# Mutating an antibody Fv against a bacterial acyl-CoA thioesterase

Target, a bacterial acyl-CoA thioesterase: MSHSISASVRLKVPYYDVDLMQVVWNGNYLKYFEVARQALFRECGLDLRHYLEEKKYVFPVIRSMIKHVRPLRVDDDFVCTAVLKEAKVKIVLEFEIKRISDGQVCAKGRSEQAALLLPEMEMAFKIPEEIQKALSGDRRPNGS

Starting Fv, numbered sequentially along each chain: VH: EVQLVESGGGLVQPKGSLKLSCAASGFTFSNRIMNWVRQAPGKGLEWVARIGTKSQSYVTYYADSVKDRFTISRDDSQSMLYLQMNNLKTEDTAMYYCVRPNFDYWGQGTSVTVSS VL: DIQMTQSPASLSASVGETVTITCRASGNIAIFLAWFQQKQGKSPQLLVYNAKNLADGVPSRFSGSGSGTQYSLKINSLQPEDFGSYYCQHKEGNTVTFGGGTKLEIK

Computed backbone of the complex, before any changes:
């Protein structure tokens, strides 16, 4: 079987992302997930802004979840990995953040994106087929 | 099945030019980022160039060793990948491979020899 | 640029032996390392990605390890089909660098 579609990025915690305890403020994890999400789309050959401009689709995040396991602190280096879980009805991604210094999992996350048609802002029944194919790698029962 | 077939290799003198082609089949070529990788005789692998898709505005990236001399391009309607090689040097002598994004599928290669 | 140094360049071993191939990076490359196998006359094939994860269809006798600047590919109980060349690869962002390779030959 093939492995999951995923992408990873290396990031460093800046001073402005931490609170008084020098621990990353909870909301900043969503920014780290966003960087990994964009890397996943980029590696799949997708630029979703193209769909807004040409086909009047937007793909807002309609659900976000974060599980905090261990804190990240200022100047920590970490890897954020995005893994594709579904792309038919919604684009579902799961995220994992591991600190580089000790390999420990610091956070996990999940996001769900819907497809909306503009200007009416109507939710599409499913993700456009072209996007599904890009994210699935054109998987075939008999193809490699 | 996925197939990548390189062609256009040959013998060329230094400072000459050569254009390599890669015919792709068995997948939706227009949806995939593509790479060229080369291997000098008896040596290791060297990544050469990468080209994005139409939705990425066909953005290109090059190894420093070939920058400004090589141009990667693609024709999505014919499922063709190209490498235009100009101002060739003897160190460009290699087998050139056409490669899919995750380096999971490689062509058989086409041989380029740059020699006086 | 990150430089990748593989060792040994050549290795002789018998079927059934266990061998280890090493890749050293000039800087910390975290998980962004892969291993490829190239049999003579054939194109390279992916064995390990993200330093430690086996690609689909790769036998469990292969394993990757390491972090930071030092990485290893271990092959337990060598089989006849395992002889050939092995390459490490660093791929991070838009650039790709390969190691110099290790030729694994039958003793």
């Amino acid at each position: 079987m093939s492995h999951s579609i995923s992408a990873s990025v290396r990031l460093k915690v800046p001073y402005y992302d931490v609170d008084l305890m020098q621990v990353v403020w909870n909301g900043n994890y969503l920014k780290y997930f966003e960087v990994a999400r964009q890397a996943l789309f980029r590696e799949c050959g997708l630029d979703l802004r193209h769909y807004l401009e040409e086909k009047k689709y937007v793909f807002p995040v309609i659900r976000s979840m974060i599980k905090h396991v261990r804190p990240l602190r200022v100047d920590d280096d970490f890897v954020c990995t995005a893994v594709l879980k579904e792309a038919k009805v919604k684009i579902v991604l799961e995220f994992e953040i591991k600190r580089i210094s000790d390999g420990q999992v610091c956070a996990k996350g999940r996001s769900e994106q819907a497809a909306l048609l503009l200007p009416e802002m109507e939710m599409a029944f499913k993700i456009p087929e072209e996007i599904q194919k890009a994210l699935s790698g054109d998987r075939r029962p008999n193809g490699s | 099945e996925v197939q990548l077939v390189e062609s256009g290799g040959g013998l060329v003198q230094p400072k000459g030019s050569l254009k390599l082609s890669c015919a792709a089949s068995g997948f939706t070529f227009s949806n995939r980022i593509m790479n060229w990788v080369r291997q000098a005789p008896g040596k290791g692998l060297e990544w050469v160039a990468r080209i994005g898709t139409k939705s990425q505005s066909y953005v290109t990236y090059y190894a420093d060793s070939v920058k400004d001399r090589f141009t990667i391009s693609r024709d999505d309607s014919q499922s063709m990948l190209y490498l235009q090689m100009n101002n060739l040097k003897t160190e460009d002598t290699a087998m050139y491979y056409c490669v899919r994004p995750n380096f999971d599928y490689w062509g058989q290669g086409t041989s380029v020899t740059v020699s006086s | 640029d990150i430089q990748m140094t593989q060792s040994p360049a050549s290795l002789s071993a018998s079927v059934g032996e266990t061998v280890t191939i090493t890749c050293r990076a000039s800087g910390n490359i975290a998980i962004f390392l892969a291993w490829f196998q190239q049999k003579q006359g054939k194109s390279p094939q992916l064995l390990v990605y993200n330093a430690k994860n086996l690609a689909d269809g790769v036998p469990s006798r292969f394993s990757g390890s390491g972090s930071g600047t030092q990485y290893s590919l271990k092959i337990n109980s060598l089989q006849p089909e395992d002889f050939g060349s092995y390459y490490c690869q660093h791929k991070e962002g838009n650039t790709v660098t390969f190691g110099g390779g290790t030729k694994l030959e039958i003793k």

All structures here were modelled, so every effect on binding is a prediction rather than a measurement.

## Round 1: VH Y105L / VL F32P

VH Y105, in CDR-H3, had no steady target contact, while VL F32, in CDR-L1, lay against target S8, V9 and R10. Judged against the starting design, the variant's predicted hold on the target was far looser.

It could not be placed confidently on the target. Proline removes both the aromatic ring and a backbone NH, which may have disrupted packing against the target strand, although neither mutation was tested alone.

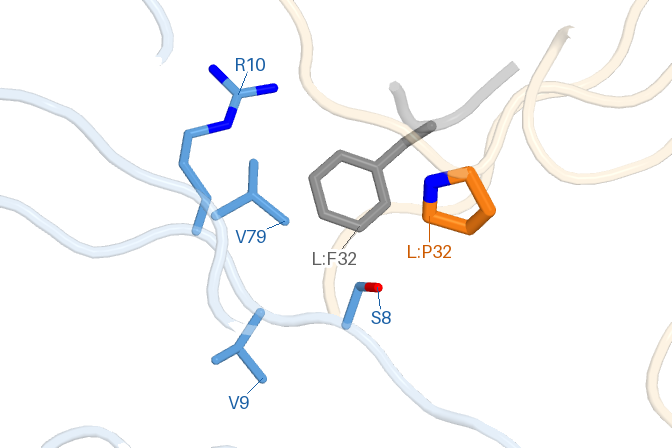
VL F32P, laid onto the earlier pose near target S8, V9, R10 and V79, with the old side chain gray, the new one orange and target residues blue. In every panel, a dashed line is a polar contact in that particular model; only those that persist from model to model count as bonds in the text.

## Round 2: VH R50Y / VL I29F

VH R50, in CDR-H2, formed a salt bridge with target E43, and VL I29, in CDR-L1, grazed target R10. In this mutant, predicted binding was greatly diminished.

No reliable binding mode emerged. Tyrosine cannot supply arginine's positive charge, and phenylalanine may have crowded CDR-L1; either could have contributed.

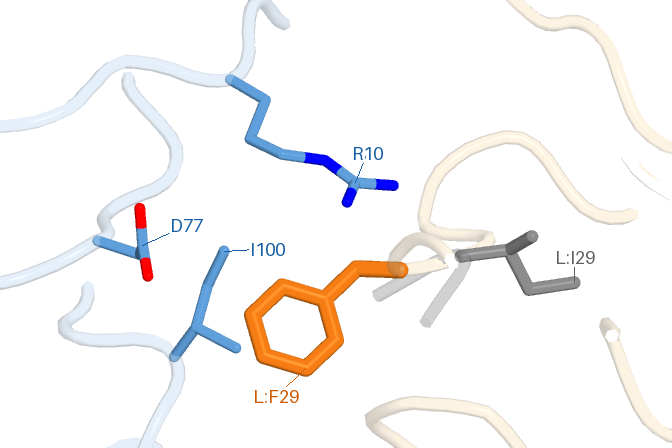
VL I29F, overlaid on the earlier pose, with target R10, D77 and I100.

## Round 3: VH R100L / VL E92K

VH R100, in CDR-H3, made no consistent contact, whereas VL E92, in CDR-L3, formed a salt bridge with target R10. Carrying both mutations, the Fv was predicted to be a much weaker binder than the running best.

Its position on the target was uncertain. Lysine probably turned attraction to target R10 into repulsion, though losing VH R100 may also have mattered.

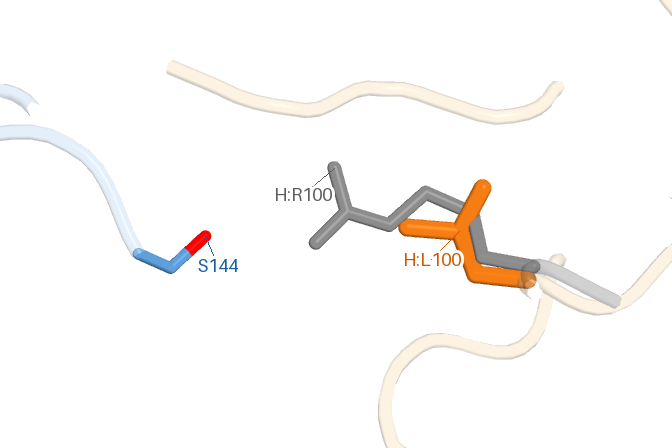
VH R100L, overlaid on the earlier pose, with target S144.

## Round 4: VL A30S/D56S

VL A30, in CDR-L1, rested on target I100. VL D56, in CDR-L2, touched target S2 and hydrogen-bonded to the backbone of target H3. With the two serines, the modelled hold loosened sharply.

No dependable pose showed what the serines did. Making a small nonpolar contact polar, or shortening a hydrogen-bonding side chain, could each have been costly.

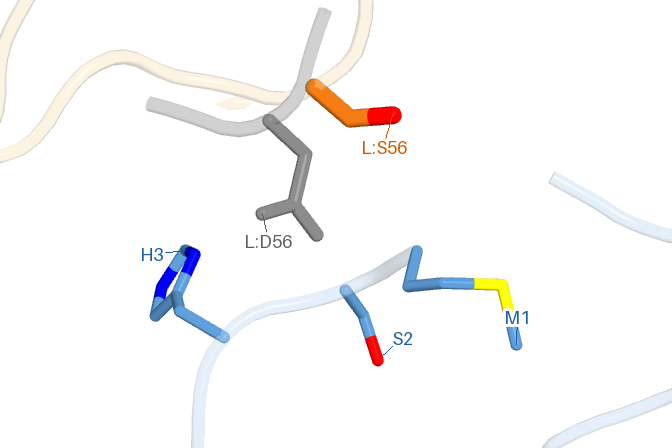
VL D56S, overlaid on the earlier pose, with target M1, S2 and H3.

## Round 5: VL A30G/I31D

In CDR-L1, VL A30 and I31 met target I100 and V79, respectively. The mutations were predicted to render the Fv far less potent at binding, so the starting design remained the running best.

The complex could not be modelled with confidence. Glycine removes a methyl group and aspartate is costly to bury, so the pair probably suited this hydrophobic patch poorly.

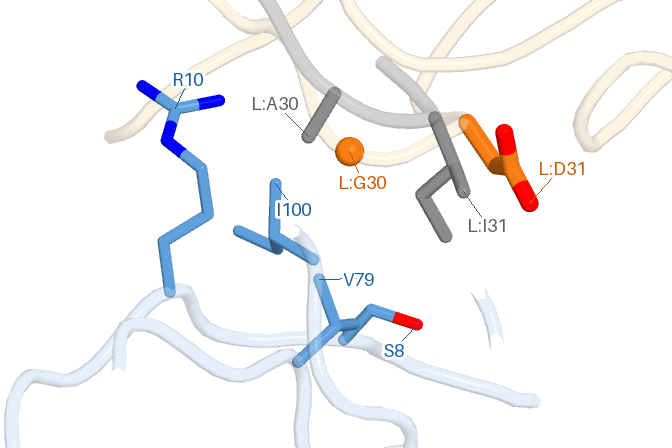
VL A30G/I31D with target S8, R10, V79 and I100.

## Round 6: VH N31S/P101N

VH N31, in CDR-H1, only brushed target C44 and K133, and VH P101, in CDR-H3, had no stable contact. Judged against the running best, this variant's predicted hold was firmer, and both mutations were carried forward.

VH S31 sat against target A134, while VH N101 hydrogen-bonded to both the backbone and side chain of target E43. An amide can donate hydrogen bonds where proline cannot, a plausible source of the gain, but the two effects were not separated.

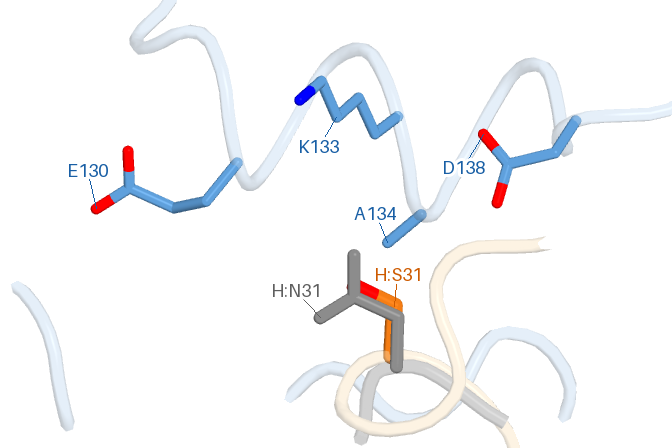
VH N31S with target E130, K133, A134 and D138.

## Round 7: VH T28S/S31Y

In CDR-H1, VH T28 hydrogen-bonded to target D138 through both its backbone and its hydroxyl, and VH S31 touched target A134. The mutant showed enhanced predicted binding and became the running best.

VH S28 kept both bonds, and VH Y31 spread across target E130, K133 and A134. The ring's broader coverage of this helix probably helped, although a contribution from the serine could not be excluded.

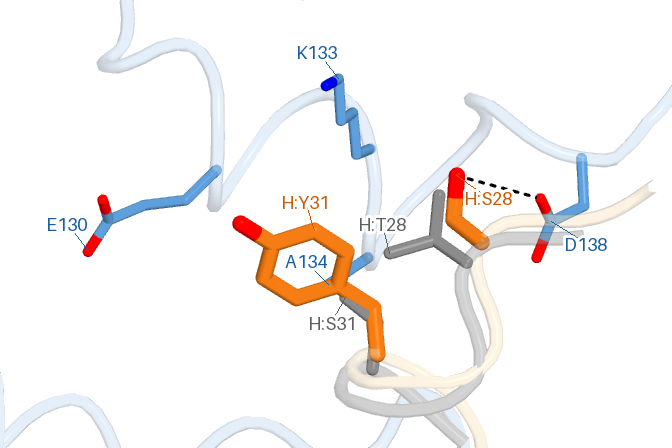
VH T28S/S31Y with target E130, K133, A134 and D138.

## Round 8: VH N102K / VL K52D

VH N102, in CDR-H3, lightly touched target E43; VL K52, in CDR-L2, had no steady target partner. Carrying this pair, the Fv was expected to bind more weakly than the running best.

VH K102 just reached target I5 and S6, and VL D52 made no lasting contact. These small changes did not explain the loss.

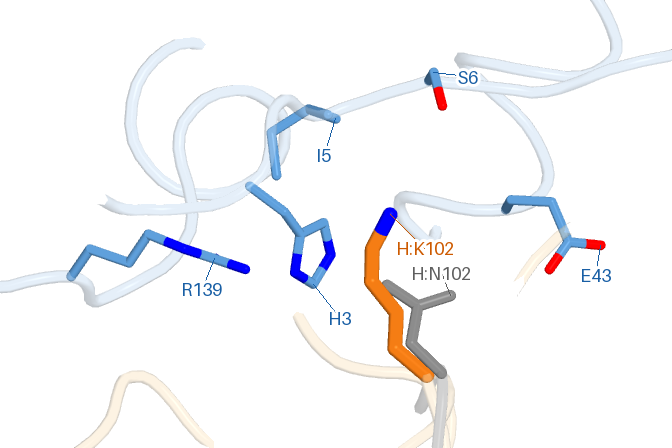
VH N102K with target H3, I5, S6, E43 and R139.

## Round 9: VH N101Y / VL K52D

VH N101 hydrogen-bonded to the backbone of target E43, while VL K52 had no regular contact. With these mutations, the computed hold on the target loosened.

VH Y101 merely skimmed target I5 and E43, VL D52 found no partner, and VL D56 lost a hydrogen bond to the backbone of target S2. The missing bonds offered a likely reason, but VL K52D, shared with the previous round, was also suspect.

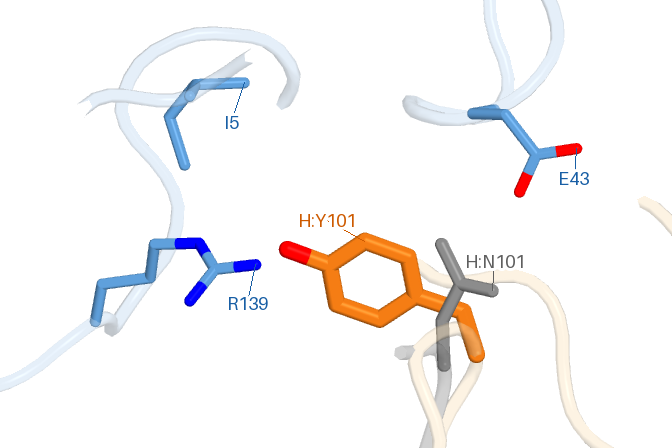
VH N101Y with target I5, E43 and R139.

## Round 10: VH I33L / VL A30V

VH I33, in CDR-H1, lay against target E43 and G45, and VL A30 now only grazed target R10 and I100. The mutations were predicted to leave the Fv less potent at binding than the running best.

VH L33 retained only target G45. VL V30 met target R10 and V79, but VL I31 lost target V79, and VL F32 exchanged target V9 and R10 for A7. The branched valine may have displaced its neighbours, a cost that a new contact between VH R32 and target G137 apparently did not offset.

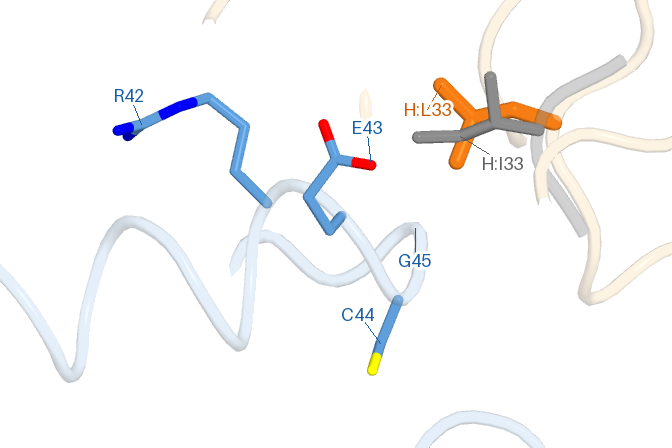
VH I33L with target R42, E43, C44 and G45.

## Round 11: VH N102D / VL I29E

VH N102 and VL I29 made marginal contacts with target E43 and R10, respectively. Judged against the running best, the variant's modelled hold was looser.

VH D102 had no steady contact, VL E29 brushed target V9 and R10, and the pose shifted. VL G27 replaced VL N28 in bonding to target R10, and VL N50 gained a bond to target S6, but VL I31 and F32 lost target V79 and S8, respectively. Disturbed CDR-L1 packing, or repulsion between the aspartate and target E43, may have been responsible.

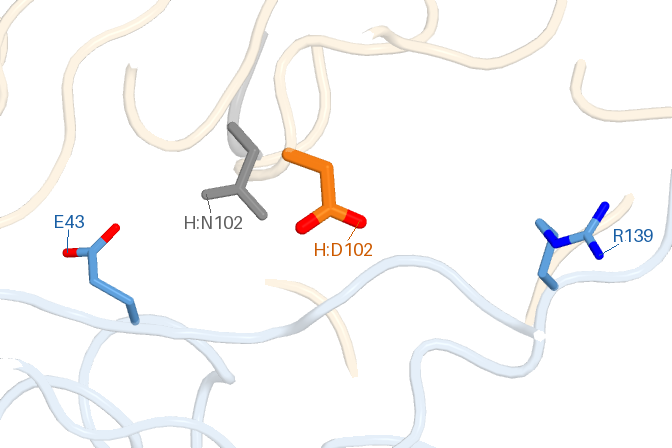
VH N102D with target E43 and R139.

## Round 12: VH F27S / VL G93S

VH F27, in CDR-H1, scarcely reached target D138, and VL G93, in CDR-L3, grazed target E43. In the mutant, predicted binding was roughly preserved, and the running best was retained.

Neither serine engaged the target steadily. VH R32 gained contact with target G137 while VL D56 lost target M1. Both mutated positions seemed to contribute little.

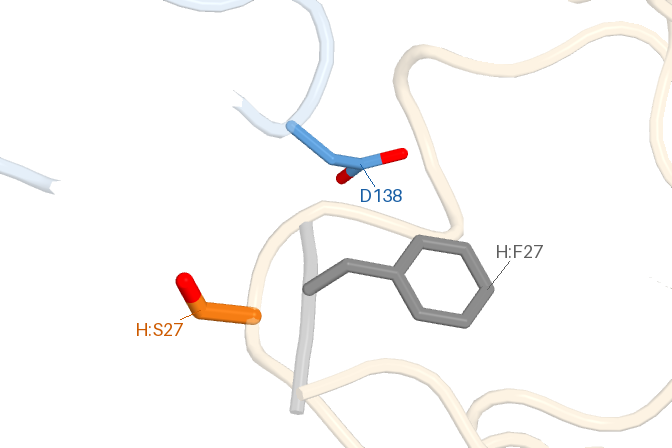
VH F27S with target D138.

## Round 13: VH G52D/N102K

VH G52, in CDR-H2, had no stable contact, and VH N102 brushed target E43. With G52D/N102K, the predicted hold tightened, making this the running best.

VH D52 formed a salt bridge with target R42, and VH K102 hydrogen-bonded to the backbone of target S6. VH Y31 traded target E130 and K133 for a backbone-to-backbone bond with target G45. VH S55 settled against target G45 and L46, while VH I33 lost target G45. Since VH N102K had also appeared in round 8's loss, the salt bridge was the more tempting explanation, but neither round isolated the lysine.

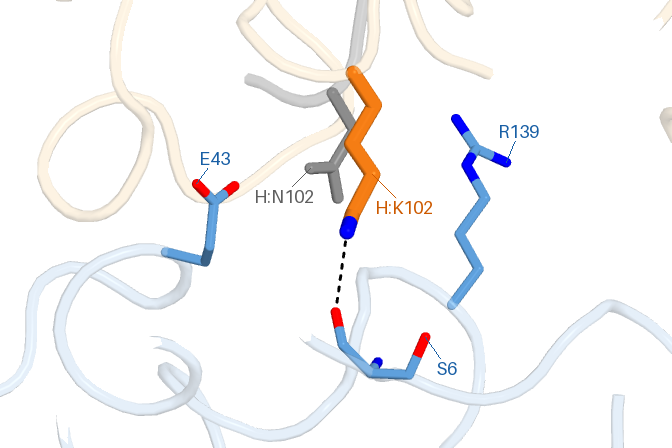
VH N102K with target S6, E43 and R139.

## Round 14: VH D52Y / VL F32Y

VH D52 paired with target R42, and VL F32 covered target S8, V9 and R10. The two tyrosines were predicted to make the Fv far less potent at binding than the running best.

VH Y52 leaned on target R42 without a salt bridge. VL Y32 kept target S8 and V9 and hydrogen-bonded to the backbone of target R10. The previous round's rearrangement around target G45 largely reversed, suggesting that the aspartate had supported it, though the added VL hydroxyl may have shared the blame.

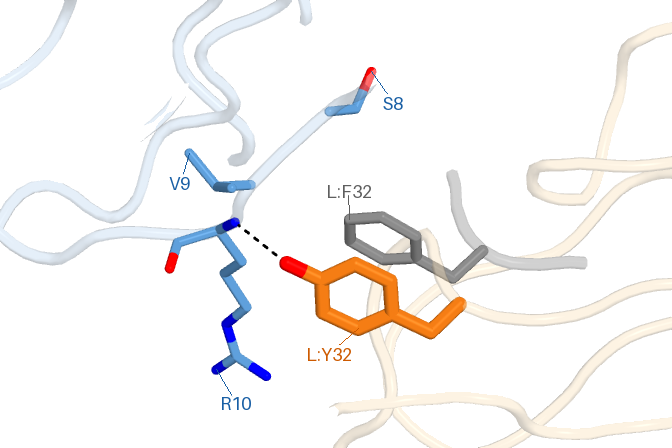
VL F32Y with target S8, V9 and R10.

## Round 15: VL I29F/N94F

VL I29 lightly touched target R10, and VL N94, in CDR-L3, hydrogen-bonded to target R42. Judged against the running best, the variant's predicted hold was far looser.

VL F29 and F94 lay against target R10 and R42, respectively, and VH Y61 gained a hydrogen bond to target R42. Aromatic packing may have been a poor substitute for the asparagine's bond, but VL I29F had also accompanied the large loss in round 2.

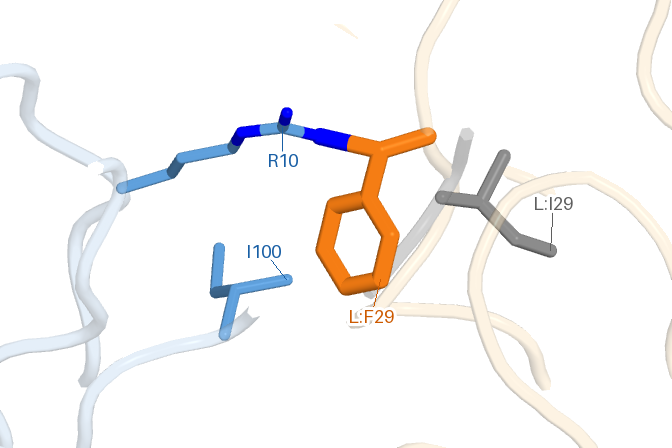
VL I29F with target R10 and I100.

## The overall best design

The round 13 design, carrying VH T28S/N31Y/G52D/P101N/N102K with VL unchanged, was predicted to bind far better than the start.

Its sequence: VH: EVQLVESGGGLVQPKGSLKLSCAASGFSFSYRIMNWVRQAPGKGLEWVARIDTKSQSYVTYYADSVKDRFTISRDDSQSMLYLQMNNLKTEDTAMYYCVRNKFDYWGQGTSVTVSS VL: DIQMTQSPASLSASVGETVTITCRASGNIAIFLAWFQQKQGKSPQLLVYNAKNLADGVPSRFSGSGSGTQYSLKINSLQPEDFGSYYCQHKEGNTVTFGGGTKLEIK

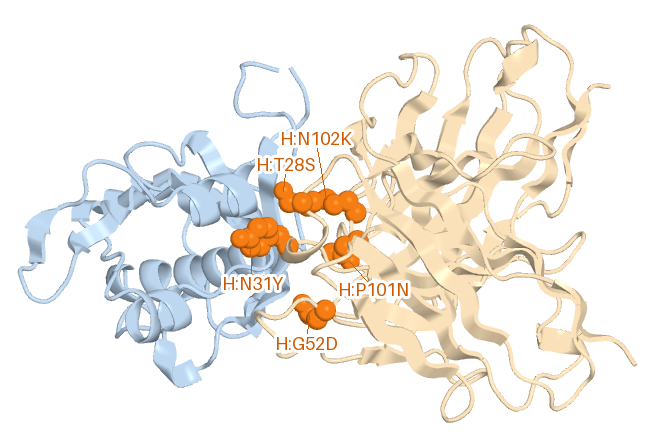
The whole final complex, with the target pale blue, the binder pale orange and side chains that differ from the start as orange spheres.

## What this target wants from a binder

The predictions favored complementary charges and hydrogen bonds around the target's charged residues. Target R42 was met by acidic VH D52 and the amide of VL N94, and target R10 by acidic VL E92. Target D138 paired with basic VH R32 and R100 and a small hydroxyl side chain at VH 28. In CDR-H3, the donors VH N101 and K102 reached target E43 and the backbone of target S6.

For packing, they favored tyrosine at VH 31, against target G45 and A134, and the original nonpolar CDR-L1 residues: small VL A30 on target I100, aliphatic VL I31 on target V79, and aromatic VL F32 along target S8 to R10.

They disfavored variants that altered VL 29 to 32, reversed the charge at VL 52 or 92, or replaced polar partners of target R42 and E43 with aromatic rings. Because every mutation was tested in a pair, these preferences for individual positions remained inferences.